# Mutating a minibinder against an HPr family phosphocarrier protein

The site on this target, an HPr family phosphocarrier protein from Gammaproteobacteria, posed a problem of mixed chemistry. A partner had to cover a patch of methionine, isoleucine and alanine while accommodating the arginines and polar groups around it. All structures and binding outcomes here came from computation, and none was measured.

Target sequence: MQEASVTIINKLGLHARAAGKLVETTSQFSCDITIEKEGRNVDGKSIMAMMMLAAGKGTEILVKTNGEDEEAAITAILALINNRFDEDE

Starting binder, 65 residues: GPPVFSEDELDARMDRIVSVKRSMEGRPFDGKEMKRKVGLSRDELIAVARFQKNFAPIVAILLAQ

Predicted starting complex, target first:
């Protein structure tokens, strides 16, 4: 099992386009992926569940991956988040 | 003919649906109020469900109101 804390740094946070890119990434992996914000856990492969977190810029989230490809998954997820979900700001 | 929506327009509609759904959390579900607050046309709702299938269940509920 892998866990990492990361801060949302893109202007619009985990809005529809960003959540869509995140699901594109998480869906590449077979492991279980959970995103936690303020004690609320959501399925990291569900775009609606992730959008319901309303994780705006400056929000800290906990990424949890558990399975065969858990290390590759958490690495890819952190890279995407730290690159502002490929958004210009 | 049915309107064509860009991905940016569909993203905005998804953000709208989720924003309204979040504003109503902690209360008994009221589909008519949610539909009124969401304020999307039938064509917009159908387009959202086609674009992002994870929204199809909520779209079906809103269309049934």
């Amino acid at each position: 099992m892998q866990e990492a804390s990361v801060t949302i740094i893109n202007k619009l946070g985990l809005h529809a386009r960003a959540a869509g890119k995140l699901v594109e990434t998480t869906s590449q992996f077979s492991c279980d992926i959970t995103i936690e914000k303020e004690g609320r856990n959501v399925d990291g492969k569900s775009i609606m569940a992730m959008m319901m977190l309303a994780a705006g810029k400056g929000t800290e989230i906990l990424v949890k991956t558990n399975g065969e490809d858990e290390e590759a998954a958490i690495t890819a997820i952190l890279a995407l988040i730290n690159n502002r979900f490929d958004e210009d700001e | 003919g049915p309107p064509v929506f860009s991905e940016d327009e569909l993203d905005a509609r998804m953000d709208r649906i989720v924003s309204v759904k979040r504003s109503m959390e902690g209360r008994p579900f009221d589909g008519k109020e949610m539909k009124r607050k969401v304020g999307l046309s039938r064509d917009e709702l159908i387009a959202v469900a086609r674009f992002q299938k994870n929204f199809a269940p909520i779209v079906a509920i809103l269309l049934a109101q």

In the starting model, the binder's helix 1 ran from target A16 and R17 across M48, M51 and M52, and the loop after it reached target R40. Binder helix 4 and the nearby loop residue Q52 lay against target I47, with the helix also touching M48 and M51. All mutations were in the binder.

## 1. V18→I

V18→I had higher predicted affinity than the starting design. In helix 1, valine had rested against target M51 and M52. Isoleucine kept both and also reached M48, so its extra carbon probably filled space among the methionines while preserving valine's branched shape. This mutant became the best design so far.

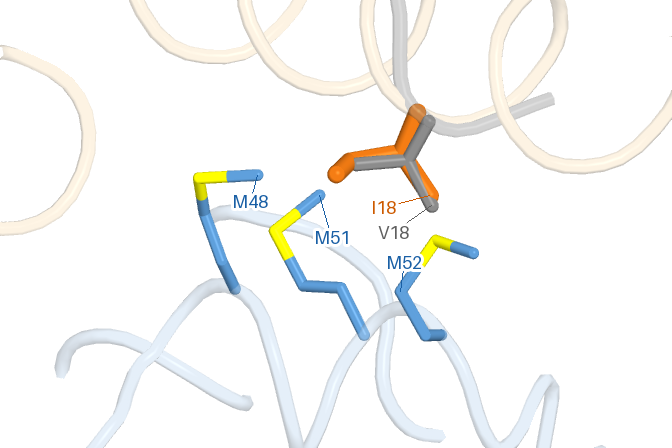
V18→I with target M48, M51 and M52; in the close-ups, the old side chain is gray, the new one orange and target residues blue. Throughout, dashed lines are the polar contacts of just the one model drawn; a bond that most other predictions lack is treated as absent in the text.

## 2. N54→Y

In a word, the prediction for N54→Y was worse. The helix 4 asparagine had touched target I47. Tyrosine kept that contact, reached target V23 and hydrogen-bonded to target S27. The added contacts did not explain the decline, and N54 stayed.

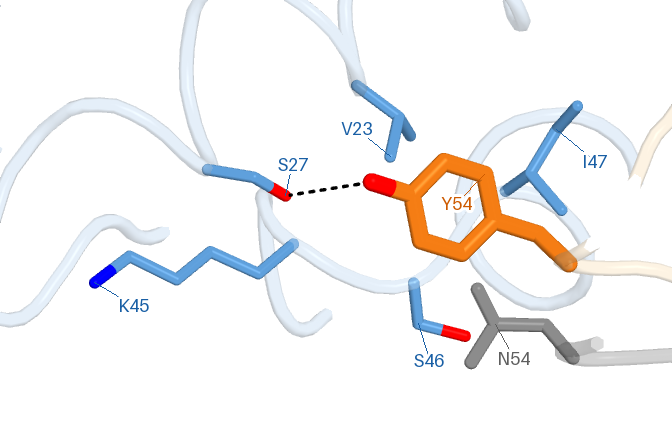
N54→Y with target V23, S27, K45, S46 and I47.

## 3. M14→F

M14→F seemed to hurt predicted binding badly. The helix 1 methionine had lain against target A16 and M51, whereas the mutant could not be placed reliably on the target. Both side chains are hydrophobic, but a rigid ring may not have fitted where a flexible chain did. M14 was kept.

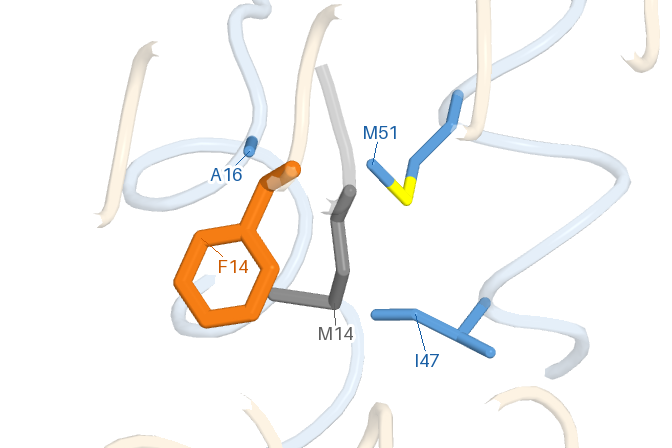
M14→F with target A16, I47 and M51.

## 4. D15→G

The computed verdict on D15→G was sharply reduced binding. This helix 1 aspartate had touched target A16 and hydrogen-bonded to its backbone. With glycine, no trustworthy arrangement of the complex emerged. Losing the side chain probably removed a polar anchor, and glycine may also have loosened the helix. D15 remained.

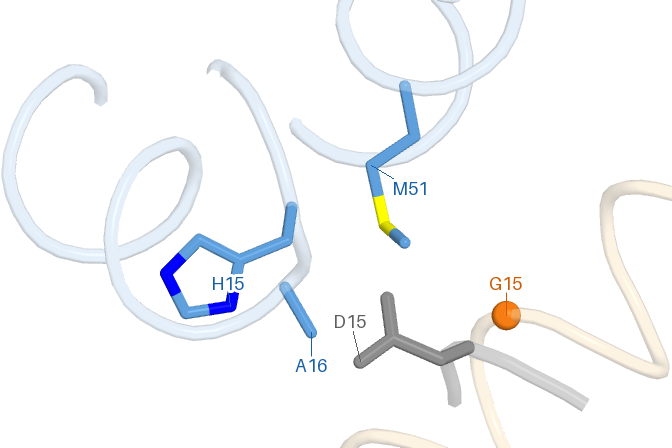
D15→G with target H15, A16 and M51.

## 5. K21→R

Predicted affinity was lower for K21→R than for the best design so far. Lysine, in helix 1, had leaned on target M48 and M52, while arginine touched only M52. The charge was unchanged, which suggested that lysine's slimmer chain suited the methionines better than a broad guanidinium group. The mutation was dropped.

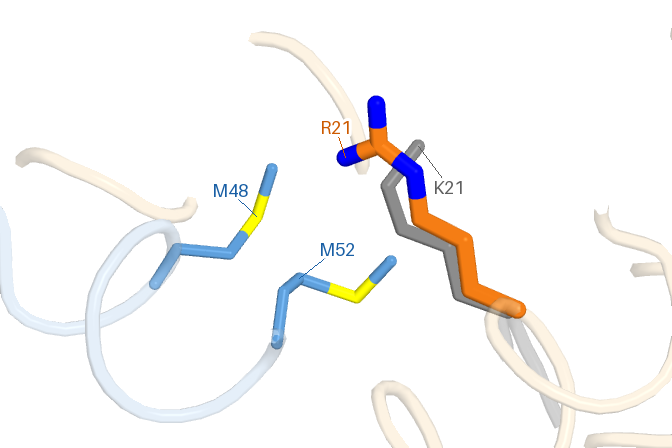
K21→R with target M48 and M52.

## 6. Q52→F

Q52→F was best summed up as much worse in the model. The loop glutamine had sat against target I47, but phenylalanine met target A16 and R17 instead, and contacts shifted elsewhere. Binder E7 gained a salt bridge to target R17, and binder D11 a hydrogen bond to target H15. Binder D11 and D15 no longer nestled against target A16, and binder I18 left target M52. The ring appeared to have displaced the binder, and Q52 was retained.

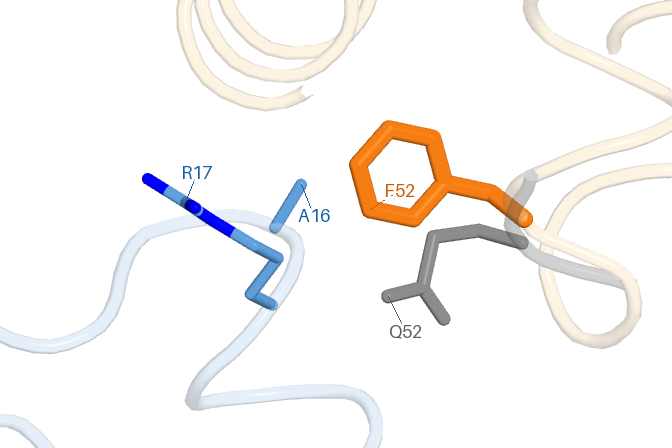
Q52→F with target A16 and R17, the old binder laid onto the new pose.

## 7. E25→R

E25→R appeared to weaken modelled binding. In the best design so far, this loop glutamate touched target M52. Arginine lost that contact and brought a positive charge close to target R40, so repulsion was a plausible contributor. E25 stayed.

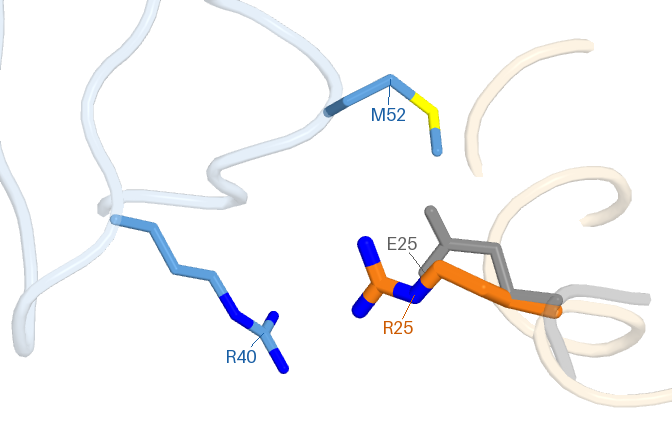
E25→R with target R40 and M52.

## 8. Q52→N

The predicted verdict on Q52→N was greatly reduced binding. Asparagine kept the amide but was one carbon shorter, and it only grazed target I47, which glutamine had rested against. Together with the phenylalanine mutant, this suggested a need for the right reach and shape in this loop. The mutation was not kept.

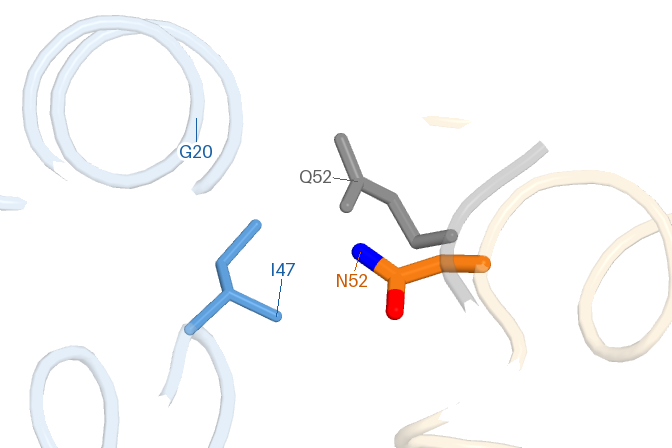
Q52→N with target G20 and I47.

## 9. K21→Y

For K21→Y, computed affinity fell far below that of the best design so far. Lysine's contacts with target M48 and M52 gave way to a complex too uncertain to interpret. Tyrosine and arginine both have broad, flat ends, so this helix 1 position may have needed a narrow chain. K21 remained.

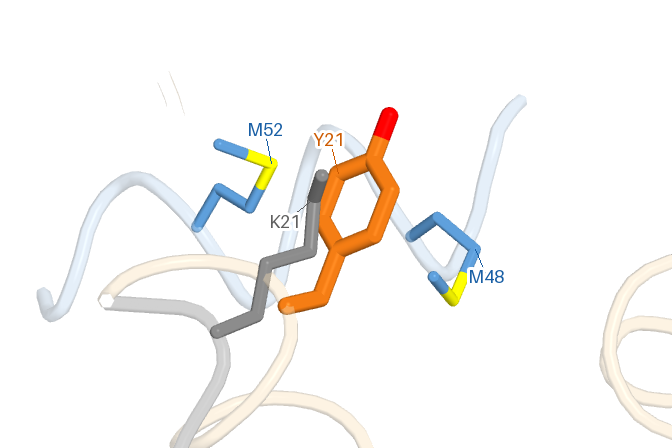
K21→Y with target M48 and M52.

## 10. I18→L

The short description of I18→L was far worse, as modelled. Isoleucine had fitted among target M48, M51 and M52, but the leucine mutant had no dependable placement. The two are isomers, so shape was the likely cause: isoleucine and valine branch next to the backbone, and leucine one carbon farther out. I18 was kept.

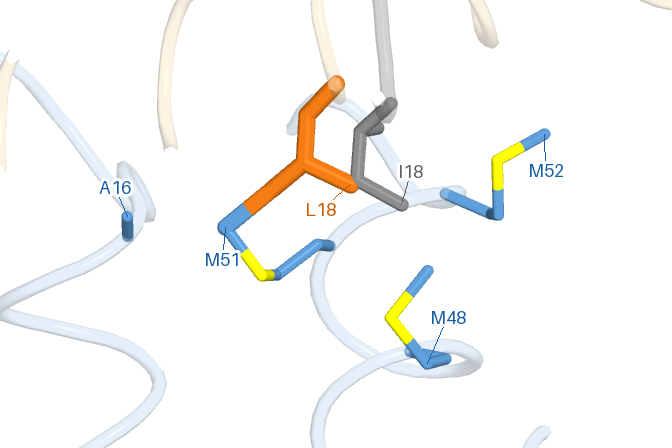
I18→L with target A16, M48, M51 and M52.

## 11. I58→M

I58→M seemed to make little difference to predicted binding. Both side chains reached from helix 4 to target M48, suggesting that either hydrophobic shape could serve. With no clear gain, I58 stayed.

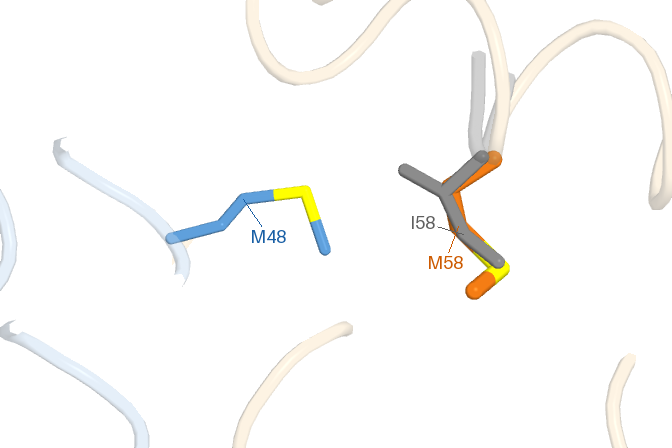
I58→M with target M48.

## 12. E25→Y

For E25→Y, the computed verdict was reduced binding. Tyrosine gave up the glutamate's contact with target M52 and merely brushed target R40. Because a neutral replacement also fell short, repulsion could not be the whole story at this loop position. Both replacements lost the M52 contact and the negative charge near R40. E25 was retained.

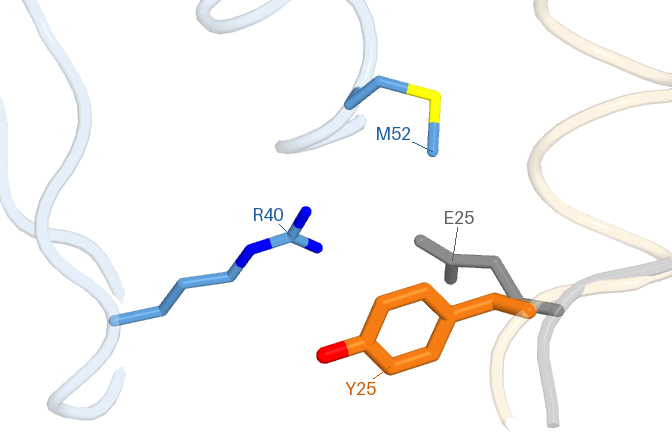
E25→Y with target R40 and M52.

## 13. R22→E

R22→E had far lower predicted affinity than the best design so far. The helix 1 arginine had hydrogen-bonded to the backbone of target M52 and lain along target M52 and A54. The mutant's position on the target was uncertain. Glutamate is shorter and cannot normally donate a hydrogen bond, so it probably could not replace that anchor. R22 stayed.

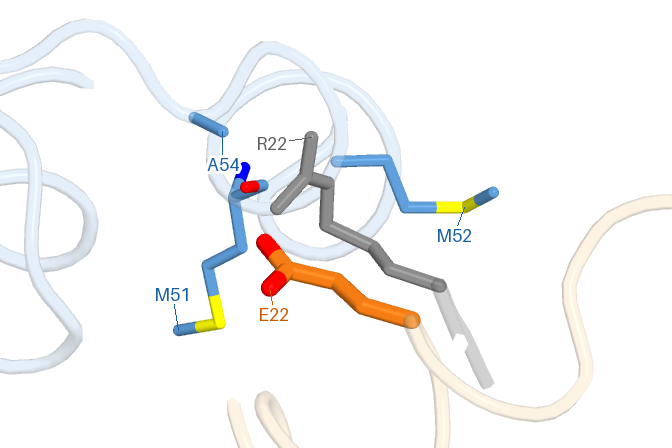
R22→E with target M51, M52 and A54.

## 14. Q52→Y

Put briefly, the prediction for Q52→Y was much worse. Glutamine had contacted target I47, while the tyrosine mutant yielded no credible complex. With both aromatic rings and the shorter amide faring poorly, the loop seemed to require something close to glutamine's length and slenderness. Q52 remained.

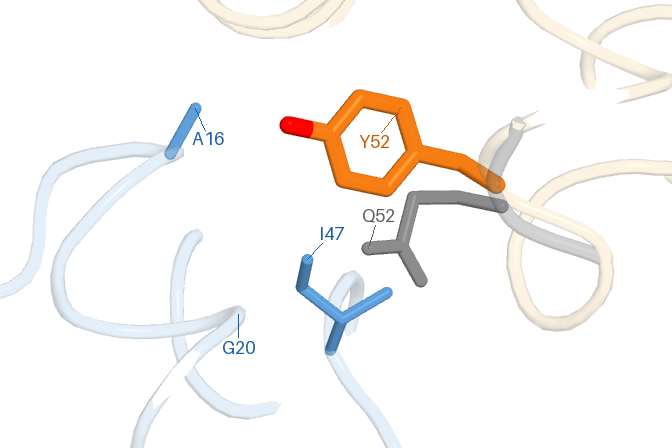
Q52→Y with target A16, G20 and I47, the mutant laid onto the earlier design's pose.

## 15. I58→N

I58→N seemed to damage computed binding severely. Isoleucine had pressed against target M48, which asparagine scarcely reached. Since methionine had been tolerated, this helix 4 position probably needed a sizeable nonpolar side chain, whether for the interface or for the binder's own fold. The mutation was discarded.

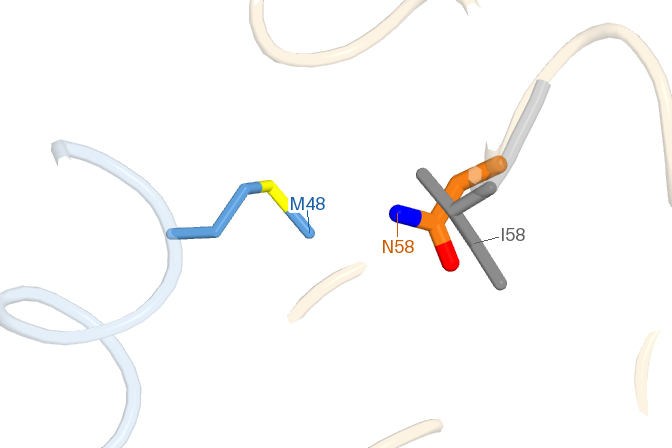
I58→N with target M48.

## 16. R22→W

The modelled verdict on R22→W was heavily reduced binding. Arginine had touched target M52 and A54 and bonded to the M52 backbone, but the tryptophan mutant could not be positioned with confidence. Like glutamate, tryptophan lacks a long, flexible chain ending in a hydrogen-bond donor, which may have been what this spot required. R22 was kept.

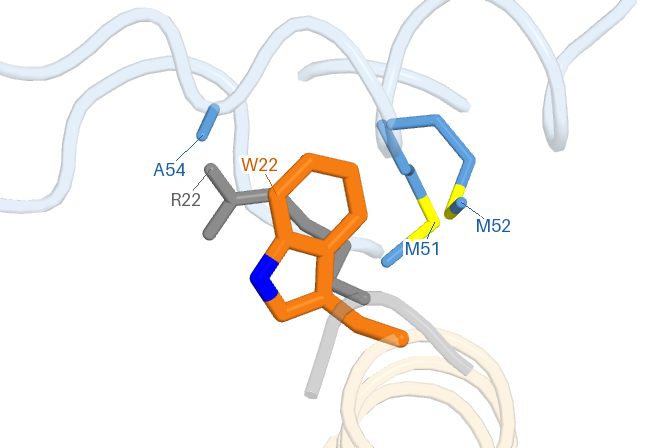
R22→W with target M51, M52 and A54.

## 17. D11→L

D11→L raised predicted affinity above that of the best design so far. Both side chains lay against target A16 and R17 from helix 1, and elsewhere binder K21 lost touch with target M48. The contacts alone did not explain the gain. Aspartate had formed no salt bridge here, so leucine may have been a better cover for the alanine and the arginine's nonpolar stem; it also favors helices. The mutation was carried forward alongside I18.

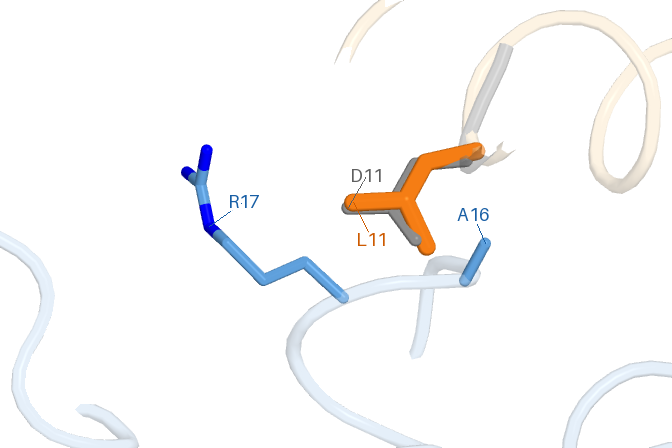
D11→L with target A16 and R17.

## 18. R22→E with L11 present

On the new background, R22→E came down to a prediction of far worse. Glutamate hardly touched target M52 and A54, and arginine's hydrogen bond to the M52 backbone was gone. Binder E25 also lost the salt bridge to target R40 that it had in this background. Binder K21 regained target M48 and binder N54 bonded to the target I47 backbone, but these apparently did not compensate. R22 again stayed.

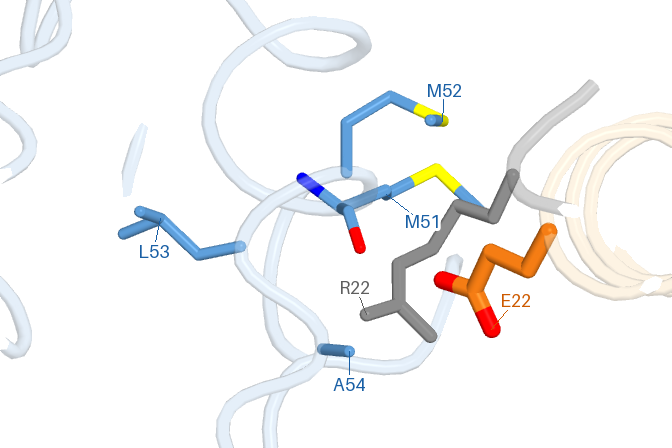
R22→E with target M51, M52, L53 and A54.

## 19. N54→E

N54→E seemed to help predicted binding. The helix 4 asparagine had touched target I47 and hydrogen-bonded to the backbone of target M48. Glutamate kept these interactions, settled against target S46, and added hydrogen bonds to S46 and the I47 backbone, although binder I58 lost contact with target M48.

Target I47 and M48 begin a helix, where exposed backbone NH groups typically welcome a negative charge. Glutamate probably capped that helix end, which tyrosine could not have done in the same way. The mutation was kept.

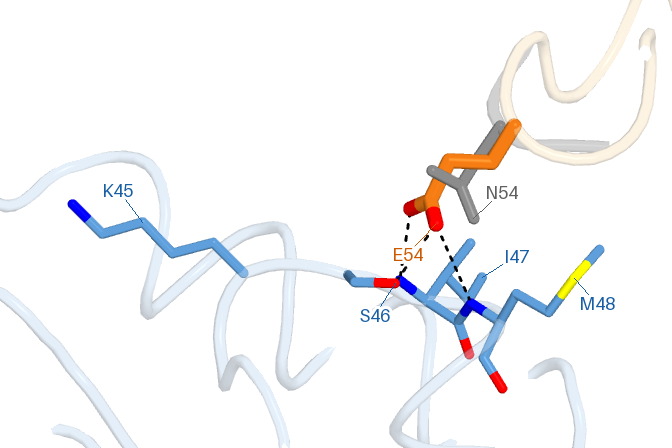
N54→E with target K45, S46, I47 and M48.

## The resulting design

The best design overall combined V18→I, D11→L and N54→E. Its predicted binding was far better than that of the start, and its interface was modelled with confidence.

Final sequence: GPPVFSEDELLARMDRIISVKRSMEGRPFDGKEMKRKVGLSRDELIAVARFQKEFAPIVAILLAQ

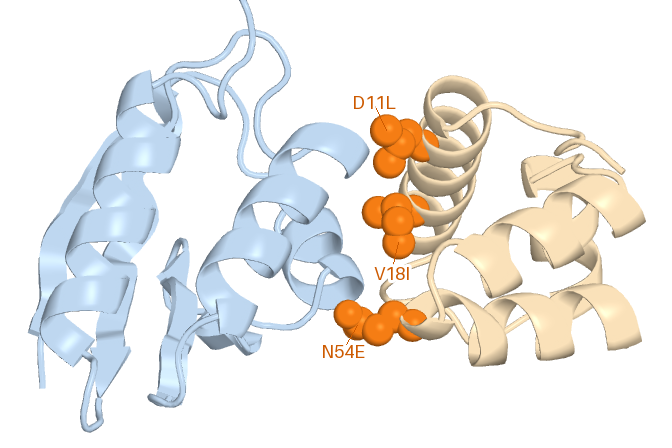
The whole final complex, with the target pale blue, the binder pale orange and the side chains that differ from the start as orange spheres.

## What this target wanted from a binder

The predictions favored closely fitted hydrophobic side chains over the target's nonpolar patch: binder I18 among target M48, M51 and M52, flexible binder M14 against target A16, I47 and M51, and binder L11 against target A16 and R17. Binder F55 covered target M48 and M51 but was never varied. Binder position 58 did best with isoleucine or methionine, although its direct contact was absent from the final model.

Around that patch, the predictions favored polar side chains able to bond to the target's backbone: binder D15 at target A16, binder R22 at target M52, and binder E54 at target I47 and M48, with a further bond to S46. Binder E25 and the untested D8 paired with target R40 and R17, respectively. Slender side chains were preferred for binder K21, beside target M52, and binder Q52, beside target I47.

The models argued against introducing aromatic rings at binder positions 14, 21, 22, 25, 52 and 54, removing the backbone anchors, placing arginine at 25, or putting a small polar residue at 58. Even conservative swaps such as I18→L, K21→R and Q52→N weakened predicted binding, so shape and reach appeared to matter as much as chemical class.